Q: The target is ribosomal RNA large subunit methyltransferase H, from the Terrabacteria group.

Target sequence: MQLILLAVGRLKERYWREAQAEYAKRLSGTVQLEIREVEDEPAPDSASDAQRLAALDREASRLERHLRDRDGLVVLDIAGRMLSSEQWSGEYTRLLQSGFGRLVFIVGGSYGLHPRLLARADLRWSFGPATFPHQLARIMVLEQIYRGIRIASGAPYHK

Starting minibinder: SEAQRSYVAMLKELLEILKEGLPPEEFERRMREKREEAAADPVKMKSFAAADIVVRMLAPEDSEPSDFLIGILEKVLDEMDQ

This is the structural model for those sequences.
């Protein structure tokens, strides 16, 4: 199964890029992971709701170019389900058994994700009621992918 | 917002407990104590429930890989308090 982390924006600071590279290295022996970025839409903090939705619409169009009909979509959403690592490992296993061609993890930018991507999701995943910087959310997703695989393989995973 | 500040503060407190590396029974005792302290305040109760789940996302069976992410998370939480 191919995994794709599809994120809005770039990692601005060296320590974010180093963290991402470390997790990609840890995962490379276990899963086929690809990390893709799309350009964010800059908008001022004073942007109206309509302006924010328009920015989200443009970001969603960029994200959708990377998606296929048979993709399983896991989206980060503050209103989504909060899961322990054990609960996440269970959901990960369920998604792997659901007949998807790929699993795509979507991390939005500063305004989150357009509602149409949330509606399309096979899992809406939350890291709590706070809006974390999207760079941290990206790293937390990678950590949880790593742990979900380890928990799932804690039983005899020796094919 | 008040909810966000409460959640950030609670998550910081629970991360400190996680970092102590306590045996499972003692960790659960400490978490129950925090829940009881939050019980009188509905905002804190919601914050505890959410933070508890996130801390358990970070509580690996072998916790050493978590120290890196916990450090980054604490830095971000400090910035969110500003």
């Amino acid at each position: 199964m191919q995994l794709i982390l599809l994120a809005v924006g770039r990692l601005k600071e060296r320590y974010w890029r180093e963290a991402q590279a470390e997790y990609a290295k840890r995962l490379s022996g276990t899963v086929q992971l690809e990390i893709r970025e799309v350009e964010d839409e800059p908008a001022p903090d004073s942007a109206s709701d309509a302006q924010r939705l328009a920015a989200l619409d443009r970001e969603a169009s960029r994200l959708e170019r990377h998606l296929r009909d048979r993709d399983g979509l896991v989206v980060l959403d503050i209103a989504g389900r909060m899961l322990s690592s054990e609960q996440w490992s269970g959901e990960y296993t369920r998604l792997l058994q659901s007949g998807f061609g790929r699993l795509v993890f979507i991390v939005g930018g500063s305004y989150g994700l357009h509602p149409r991507l949330l509606a399309r999701a096979d899992l809406r995943w939350s890291f709590g009621p706070a809006t974390f910087p999207h760079q941290l959310a990206r790293i937390m997703v990678l950590e949880q992918i790593y742990r979900g695989i380890r928990i799932a393989s804690g039983a005899p995973y020796h094919k | 917002s008040e909810a966000q500040r409460s959640y950030v503060a609670m998550l910081k407190e629970l991360l400190e407990i996680l970092k102590e590396g306590l045996p499972p029974e003692e960790f659960e005792r400490r978490m129950r104590e925090k829940r009881e302290e939050a019980a009188a305040d509905p905002v804190k109760m919601k914050s505890f429930a959410a933070a508890d789940i996130v801390v358990r996302m970070l509580a690996p069976e072998d916790s050493e890989p978590s120290d890196f992410l916990i450090g980054i998370l604490e830095k971000v939480l400090d910035e969110m308090d500003q």

Every structure and outcome here comes from computational prediction, with nothing measured at the bench.

The first mutant carries Gln4Tyr and Ser66Glu. The binder's Gln4, in helix 1, rests on target Ala130, and its loop residue Ser66 hydrogen-bonds to target Arg147. What happens?

A: The predicted effect is neutral, so the starting design remains the incumbent, the best so far. Glu66 forms a salt bridge with target Arg26 but approaches the like-charged Glu143. Tyr4 finds no steady contact, and binder Tyr7 loses a hydrogen bond. Gains and losses may cancel.

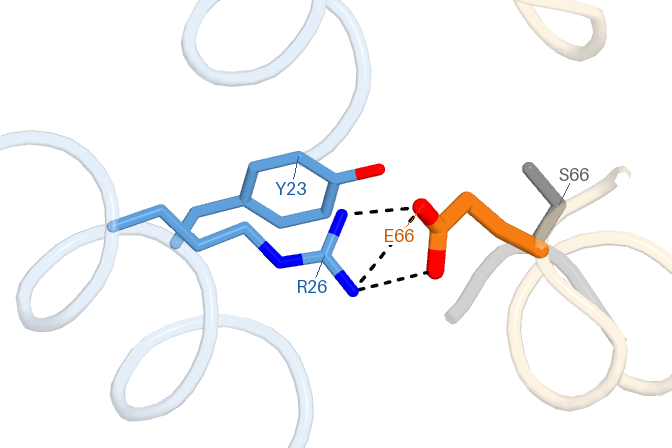
Ser66Glu near target Tyr23 and Arg26, with the old binder overlaid on the new pose, the old side chain gray, the new orange and target residues blue. Here and below, any dashes link polar atoms that lie close in one sampled model; some don't hold up in repeat predictions, and the text doesn't count them.

Q: What about Gln4Ile with Arg56Leu? Arg56, in helix 3, only grazes target Ser85.

A: This mutant is about as likely to bind, by the model. Its placement is uncertain, so contacts offer no explanation.

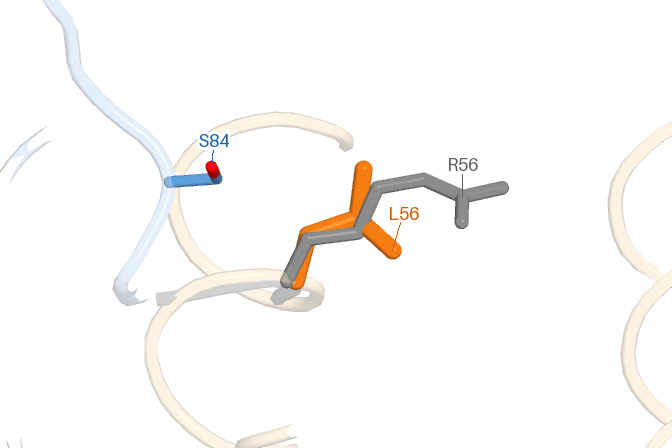
Arg56Leu beside target Ser84, overlaid on the incumbent's pose.

Q: And Ala50Leu, Arg56Glu, Glu61Asp and Lys75Arg together? Ala50, in helix 3, meets target Met82 and Pro129. Loop residue Glu61 lies near target Glu86, and Lys75, in helix 4, leans on target Tyr15.

A: They are expected neither to help nor to hurt overall. No reliable pose emerges, and opposing effects could be hidden.

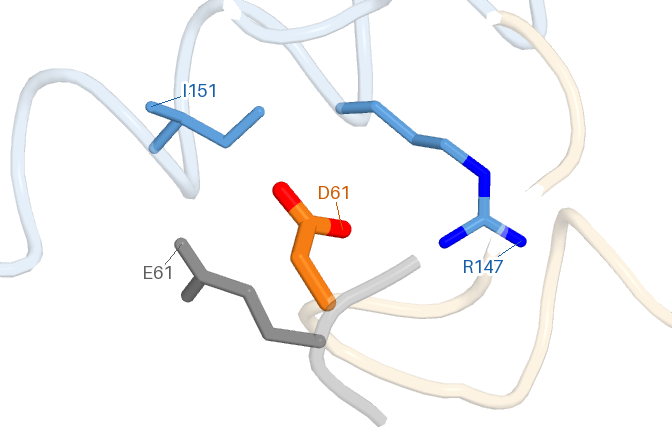
Glu61Asp with target Arg147 and Ile151, overlaid on the incumbent's pose.

Q: What does Met80Glu do alone? Met80, in helix 4, brushes target Ala130, Thr131 and Phe132.

A: Predicted binding is essentially unchanged. The new contacts are uncertain, but the methionine's light touch probably contributes little.

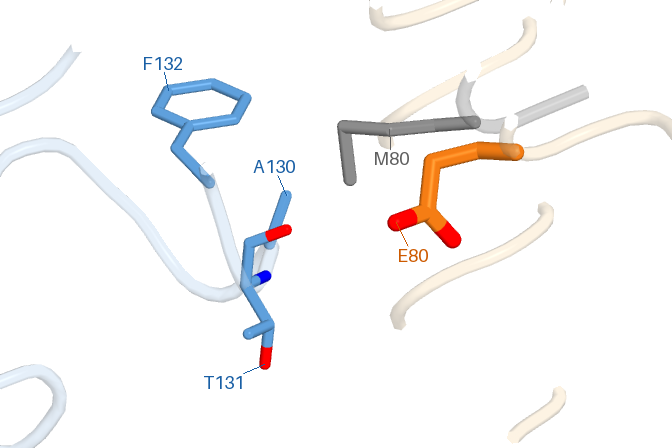
Met80Glu near target Ala130, Thr131 and Phe132.

Q: Ser66Phe and Lys75Gln replace the binder's partners for target Arg147 and Tyr15. How do they fare?

A: The predicted effect is neutral. Phe66 has no lasting contact, while Gln75 still lies against target Tyr15, suggesting that this packing needs no positive charge.

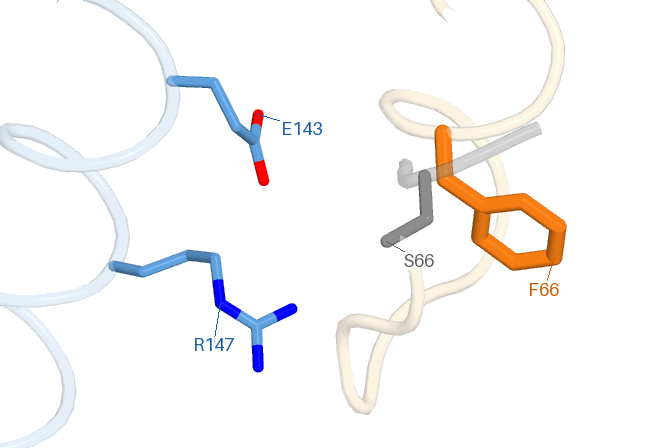
Ser66Phe near target Glu143 and Arg147.

Q: What about Phe68Ile with Lys75Arg? Both sit in helix 4, where Phe68 touches target Ala19 and Lys75 touches target Tyr15.

A: The pair is expected to help, and this mutant becomes the incumbent. Ile68 contacts target Ala19 and Glu22, and Arg75 stays on Tyr15. New hydrogen bonds join the binder's Leu58 backbone to target Arg147, and its Ser66 to target Tyr23. A compact branched side chain may seat better against the target helix than a ring does, though neither mutation is tested alone.

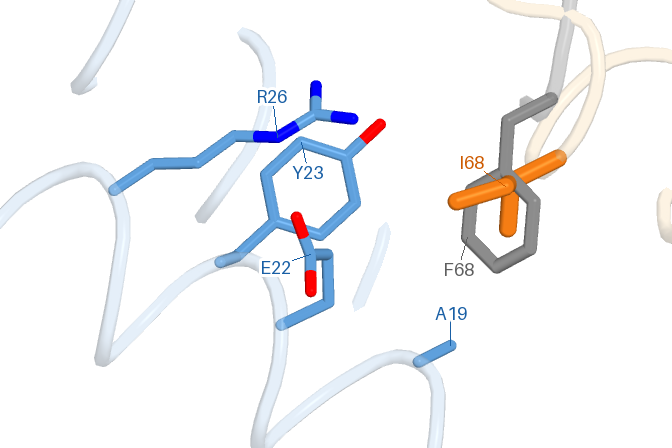
Phe68Ile among target Ala19, Glu22, Tyr23 and Arg26.

Q: How about Leu58Asp and Ile68Tyr? Leu58, in helix 3, makes that backbone bond to target Arg147, and Ile68 sits on target Ala19 and Glu22.

A: This is expected to be a weaker binder, with no dependable pose. Restoring a ring at 68 might crowd the interface, or aspartate, a poor helix former, might unsettle helix 3.

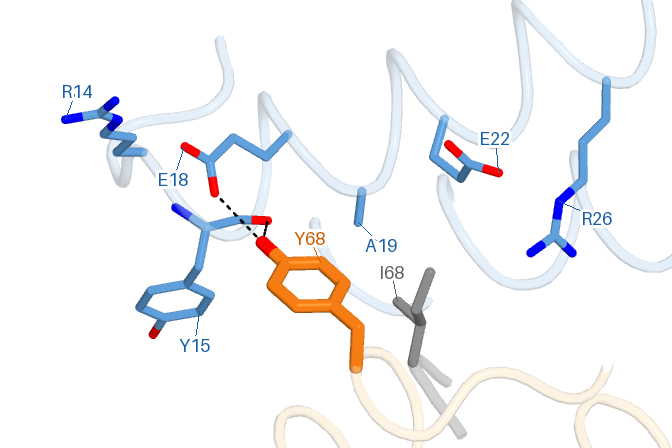
Ile68Tyr with target residues including Tyr15, Ala19 and Glu22.

Q: Take Val54His, Met57Leu, Leu69Arg and Ile72Leu. In helix 3, Val54 skims target Met82, Phe127 and Met140, while Met57 lies against target Phe127 and Gln144. In helix 4, Leu69 meets target Met140 and Glu143, and Ile72 meets target Tyr15 and Trp16. What follows?

A: The predicted effect is negative, and the binder cannot be placed reliably. Burying arginine's charge where leucine meets target Met140 is a plausible cost, but the four mutations cannot be separated here.

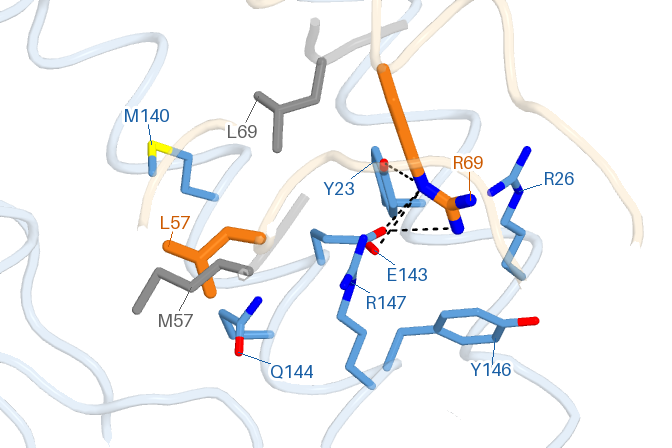
Met57Leu and Leu69Arg with target residues including Met140, Glu143, Gln144 and Arg147.

Q: And Ala59Leu, at a loop position just within reach of target Arg147?

A: The mutant is expected to bind about as well, so the incumbent stays. Leu59's backbone hydrogen-bonds to target Arg147, but binder Pro60 leaves that arginine and Ser66 loses its bond to target Tyr23. It looks like an even trade.

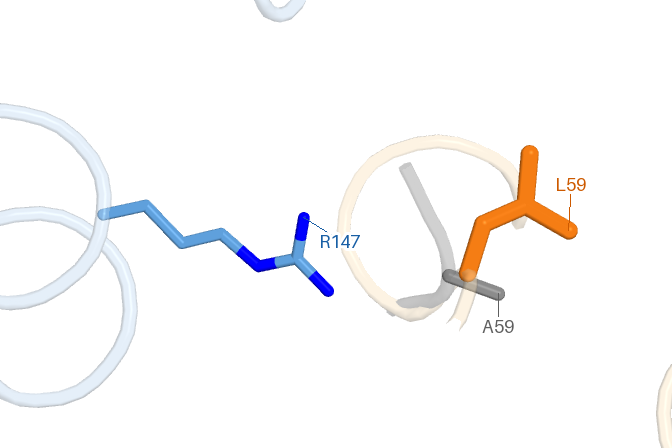
Ala59Leu beside target Arg147.

Q: What comes of Ala50Leu with Arg75Ala? Ala50 sits against target Met82 and Pro129, and Arg75 against target Tyr15.

A: They are expected to hurt, and the geometry is unresolved. Alanine may be too short to cover the tyrosine ring. Leucine could also crowd position 50, although an earlier neutral mutant contains it.

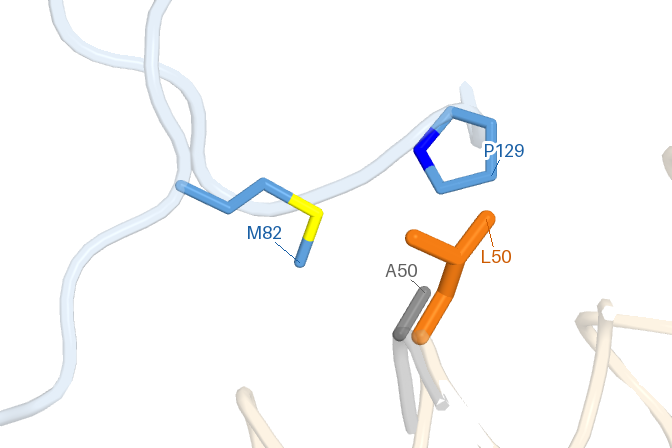
Ala50Leu with target Met82 and Pro129.

Q: What about Ile53Ala and Met57Gln in helix 3? Ile53 contacts target Met82. Met57 contacts target Phe127 and Gln144, with backbone hydrogen bonds to Gln144 and Arg147.

A: By the model, this mutant is less likely to bind. Without a trustworthy pose, one inference is that shrinking one side chain and making the other polar removes useful hydrophobic surface.

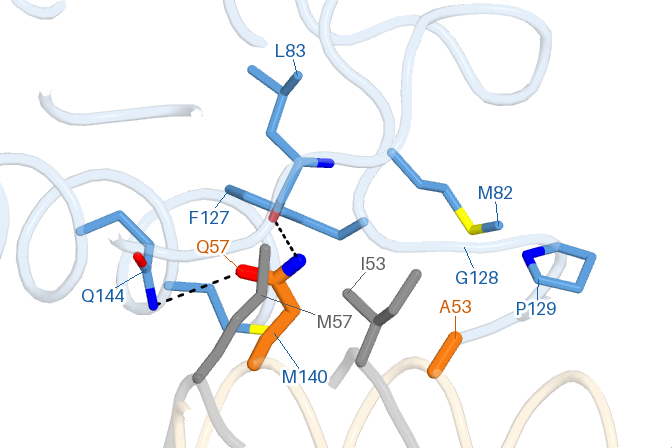
Met57Gln and Ile53Ala with target residues including Met82, Phe127 and Gln144.

Q: Suppose Met57Gln comes instead with Gln4Leu, at the binder's contact with target Ala130?

A: The predicted effect is negative here too, with the contacts undetermined. Since both mutants share Met57Gln, position 57 probably prefers a nonpolar side chain, though neither isolates it.

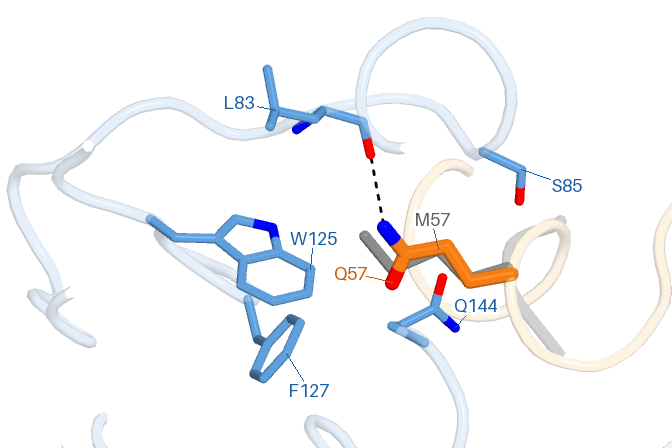
Met57Gln with target residues including Leu83, Phe127 and Gln144.

Q: And Tyr7Arg with Ile68Arg? Tyr7, in helix 1, hydrogen-bonds to the backbone of target Phe127 and covers Pro129, Ala130 and Phe132. Ile68 faces target Ala19 and Glu22.

A: A weaker binder is expected. No clear pose is available, but both mutations put a flexible, charged side chain where an uncharged one packs, which may be costly.

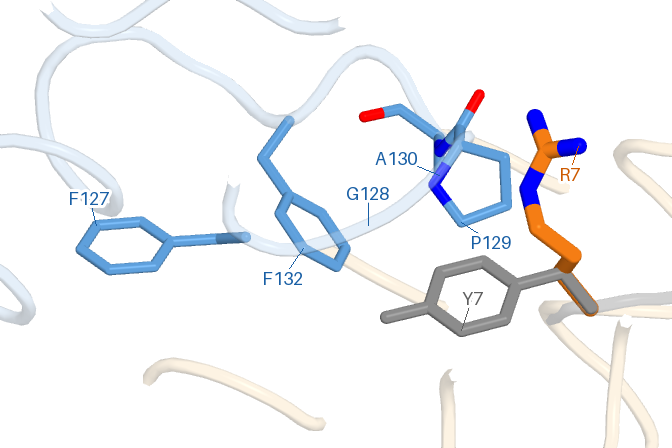
Tyr7Arg near target Phe127, Pro129, Ala130 and Phe132, overlaid on the incumbent's pose.

Q: How do Val54Asn and Glu61Ile fare? Val54 lightly touches target Met82, Phe127 and Met140, while Glu61 has no steady partner.

A: This mutant is more likely to bind, by the model, and takes over as incumbent. Asn54 hydrogen-bonds to the backbone of target Phe127, and Ile61 nestles among target Arg147, Arg150, Ile151 and Tyr157. Arginines have nonpolar stems, so a patch that looks charged can welcome a hydrophobic residue. Either mutation could account for the gain, which comes despite lost contacts at binder Pro60 and Ser66.

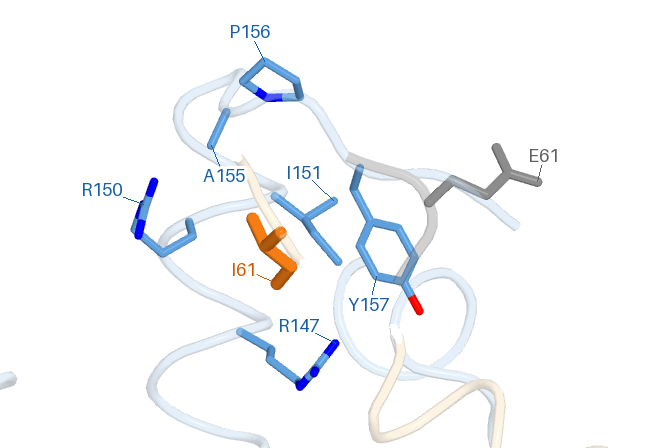
Glu61Ile with target residues including Arg147, Arg150, Ile151 and Tyr157, the old binder overlaid on the new pose.

Q: Consider Glu28Asp, Leu58Pro, Ile68Val and Leu73Arg. Glu28, in helix 2, grazes target Lys159, and Leu58's backbone bonds to target Arg147. Ile68 meets target Ala19 and Glu22, and Leu73, also in helix 4, meets target Phe132. What is the result?

A: The predicted effect is strongly negative, and no convincing pose remains. Proline may distort helix 3, arginine brings charge to a hydrophobic contact, and valine offers less packing surface. Their shares of the loss are unknown.

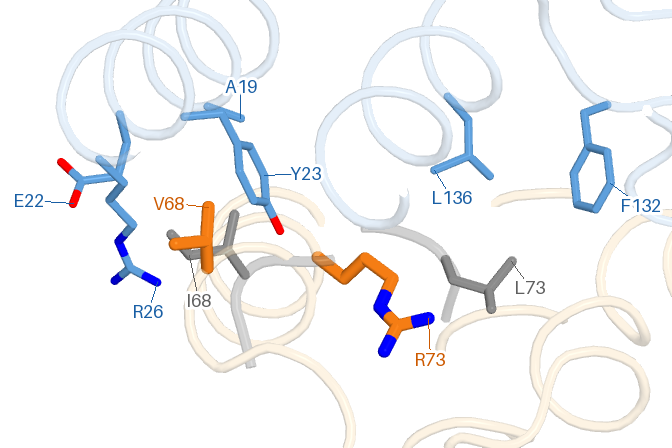
Ile68Val and Leu73Arg with target residues including Ala19, Glu22, Phe132 and Leu136.

Q: What about Ala59Glu alone? In this incumbent, Ala59's backbone hydrogen-bonds to target Arg147.

A: It is expected to help, and is carried forward. Glu59 keeps that bond, adds hydrogen bonds to target Tyr157 and His158, and rests against His158. Binder Ile53 also reaches target Leu83, and Arg56 forms a backbone bond with target Ser85. Leucine at 59 makes little difference in an earlier incumbent, so the benefit may come from a polar group reaching the target's tail.

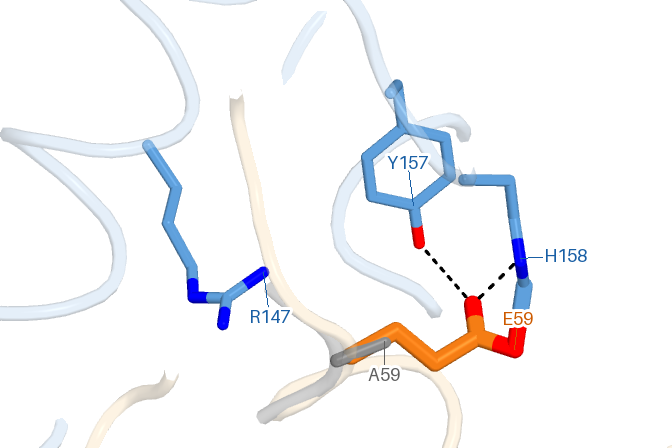
Ala59Glu with target Arg147, Tyr157 and His158.

Q: And Tyr7Phe, Ile53Phe, Met57Leu and Ile72Leu? Tyr7 now touches target Pro129, Ala130 and Phe132, and Ile53 target Met82 and Leu83. Met57 lies against target Leu83, Phe127 and Gln144, and Ile72 against target Tyr15 and Trp16.

A: This is expected to be a stronger binder and becomes the incumbent. Phe53 spreads across target Met82, Leu83, Phe127 and Gly128, while Leu57 meets target Ser84 and Gln144. Phe7 keeps target Ala130 and Phe132, and Leu72 adds target Ile139. A few contacts disappear, including binder Gln4's, but the overall hydrophobic fit probably improves, with no single mutation isolated. Met57Leu and Ile72Leu also appear in an earlier losing mutant, which shifts suspicion there toward Val54His or Leu69Arg.

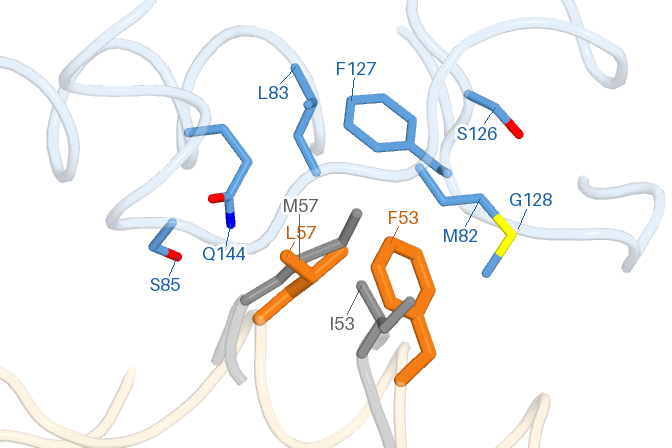
Met57Leu and Ile53Phe with target residues including Met82, Leu83, Phe127 and Gln144.

Q: Which design comes out best overall?

A: This incumbent, which is expected to be a far stronger binder than the start and has a confidently predicted interface. It carries Tyr7Phe, Ile53Phe, Val54Asn, Met57Leu, Ala59Glu, Glu61Ile, Phe68Ile, Ile72Leu and Lys75Arg.

Final sequence: SEAQRSFVAMLKELLEILKEGLPPEEFERRMREKREEAAADPVKMKSFAAADFNVRLLEPIDSEPSDILIGLLERVLDEMDQ

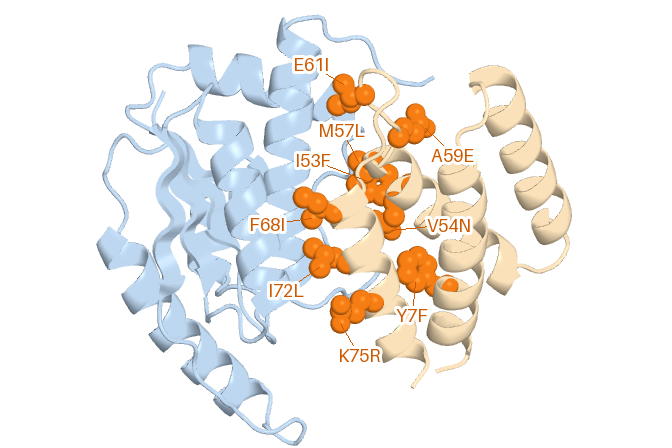
The whole final complex, with the target pale blue, the binder pale orange and side chains that differ from the start as orange spheres.

Q: So what does this target want from a binder?

A: The predictions favor two largely hydrophobic contact surfaces and an engaged loop. On one surface, binder Phe7 and Phe53 lay aromatic rings over the target's Met82, Leu83 and Phe127 to Phe132 loop. Beside them, Asn54 offers a hydrogen bond to the target backbone, and position 57 appears to suit nonpolar leucine or methionine.

On the other, helix 4 presents aliphatic Ile68, Leu69, Leu72, Leu73 and Val76 to target Trp16, Ala19, Phe132, Leu136, Ile139 and Met140. A long side chain at binder position 75 covers target Tyr15.

In the binder's loop, the predictions favor hydrophobic Ile61 against target Arg147, Arg150 and Tyr157, alongside Asp62's salt bridge to target Arg150. They also favor glutamate at 59, although its partners shift: in the final design it touches target Lys159 and keeps the backbone bond to Arg147.

Mutants with arginine at 7, 68, 69 or 73, glutamine at 57, alanine at 53 or 75, tyrosine at 68, or aspartate or proline at 58 are all predicted to bind less well. Those choices are best avoided, bearing in mind that each is seen only alongside other mutations.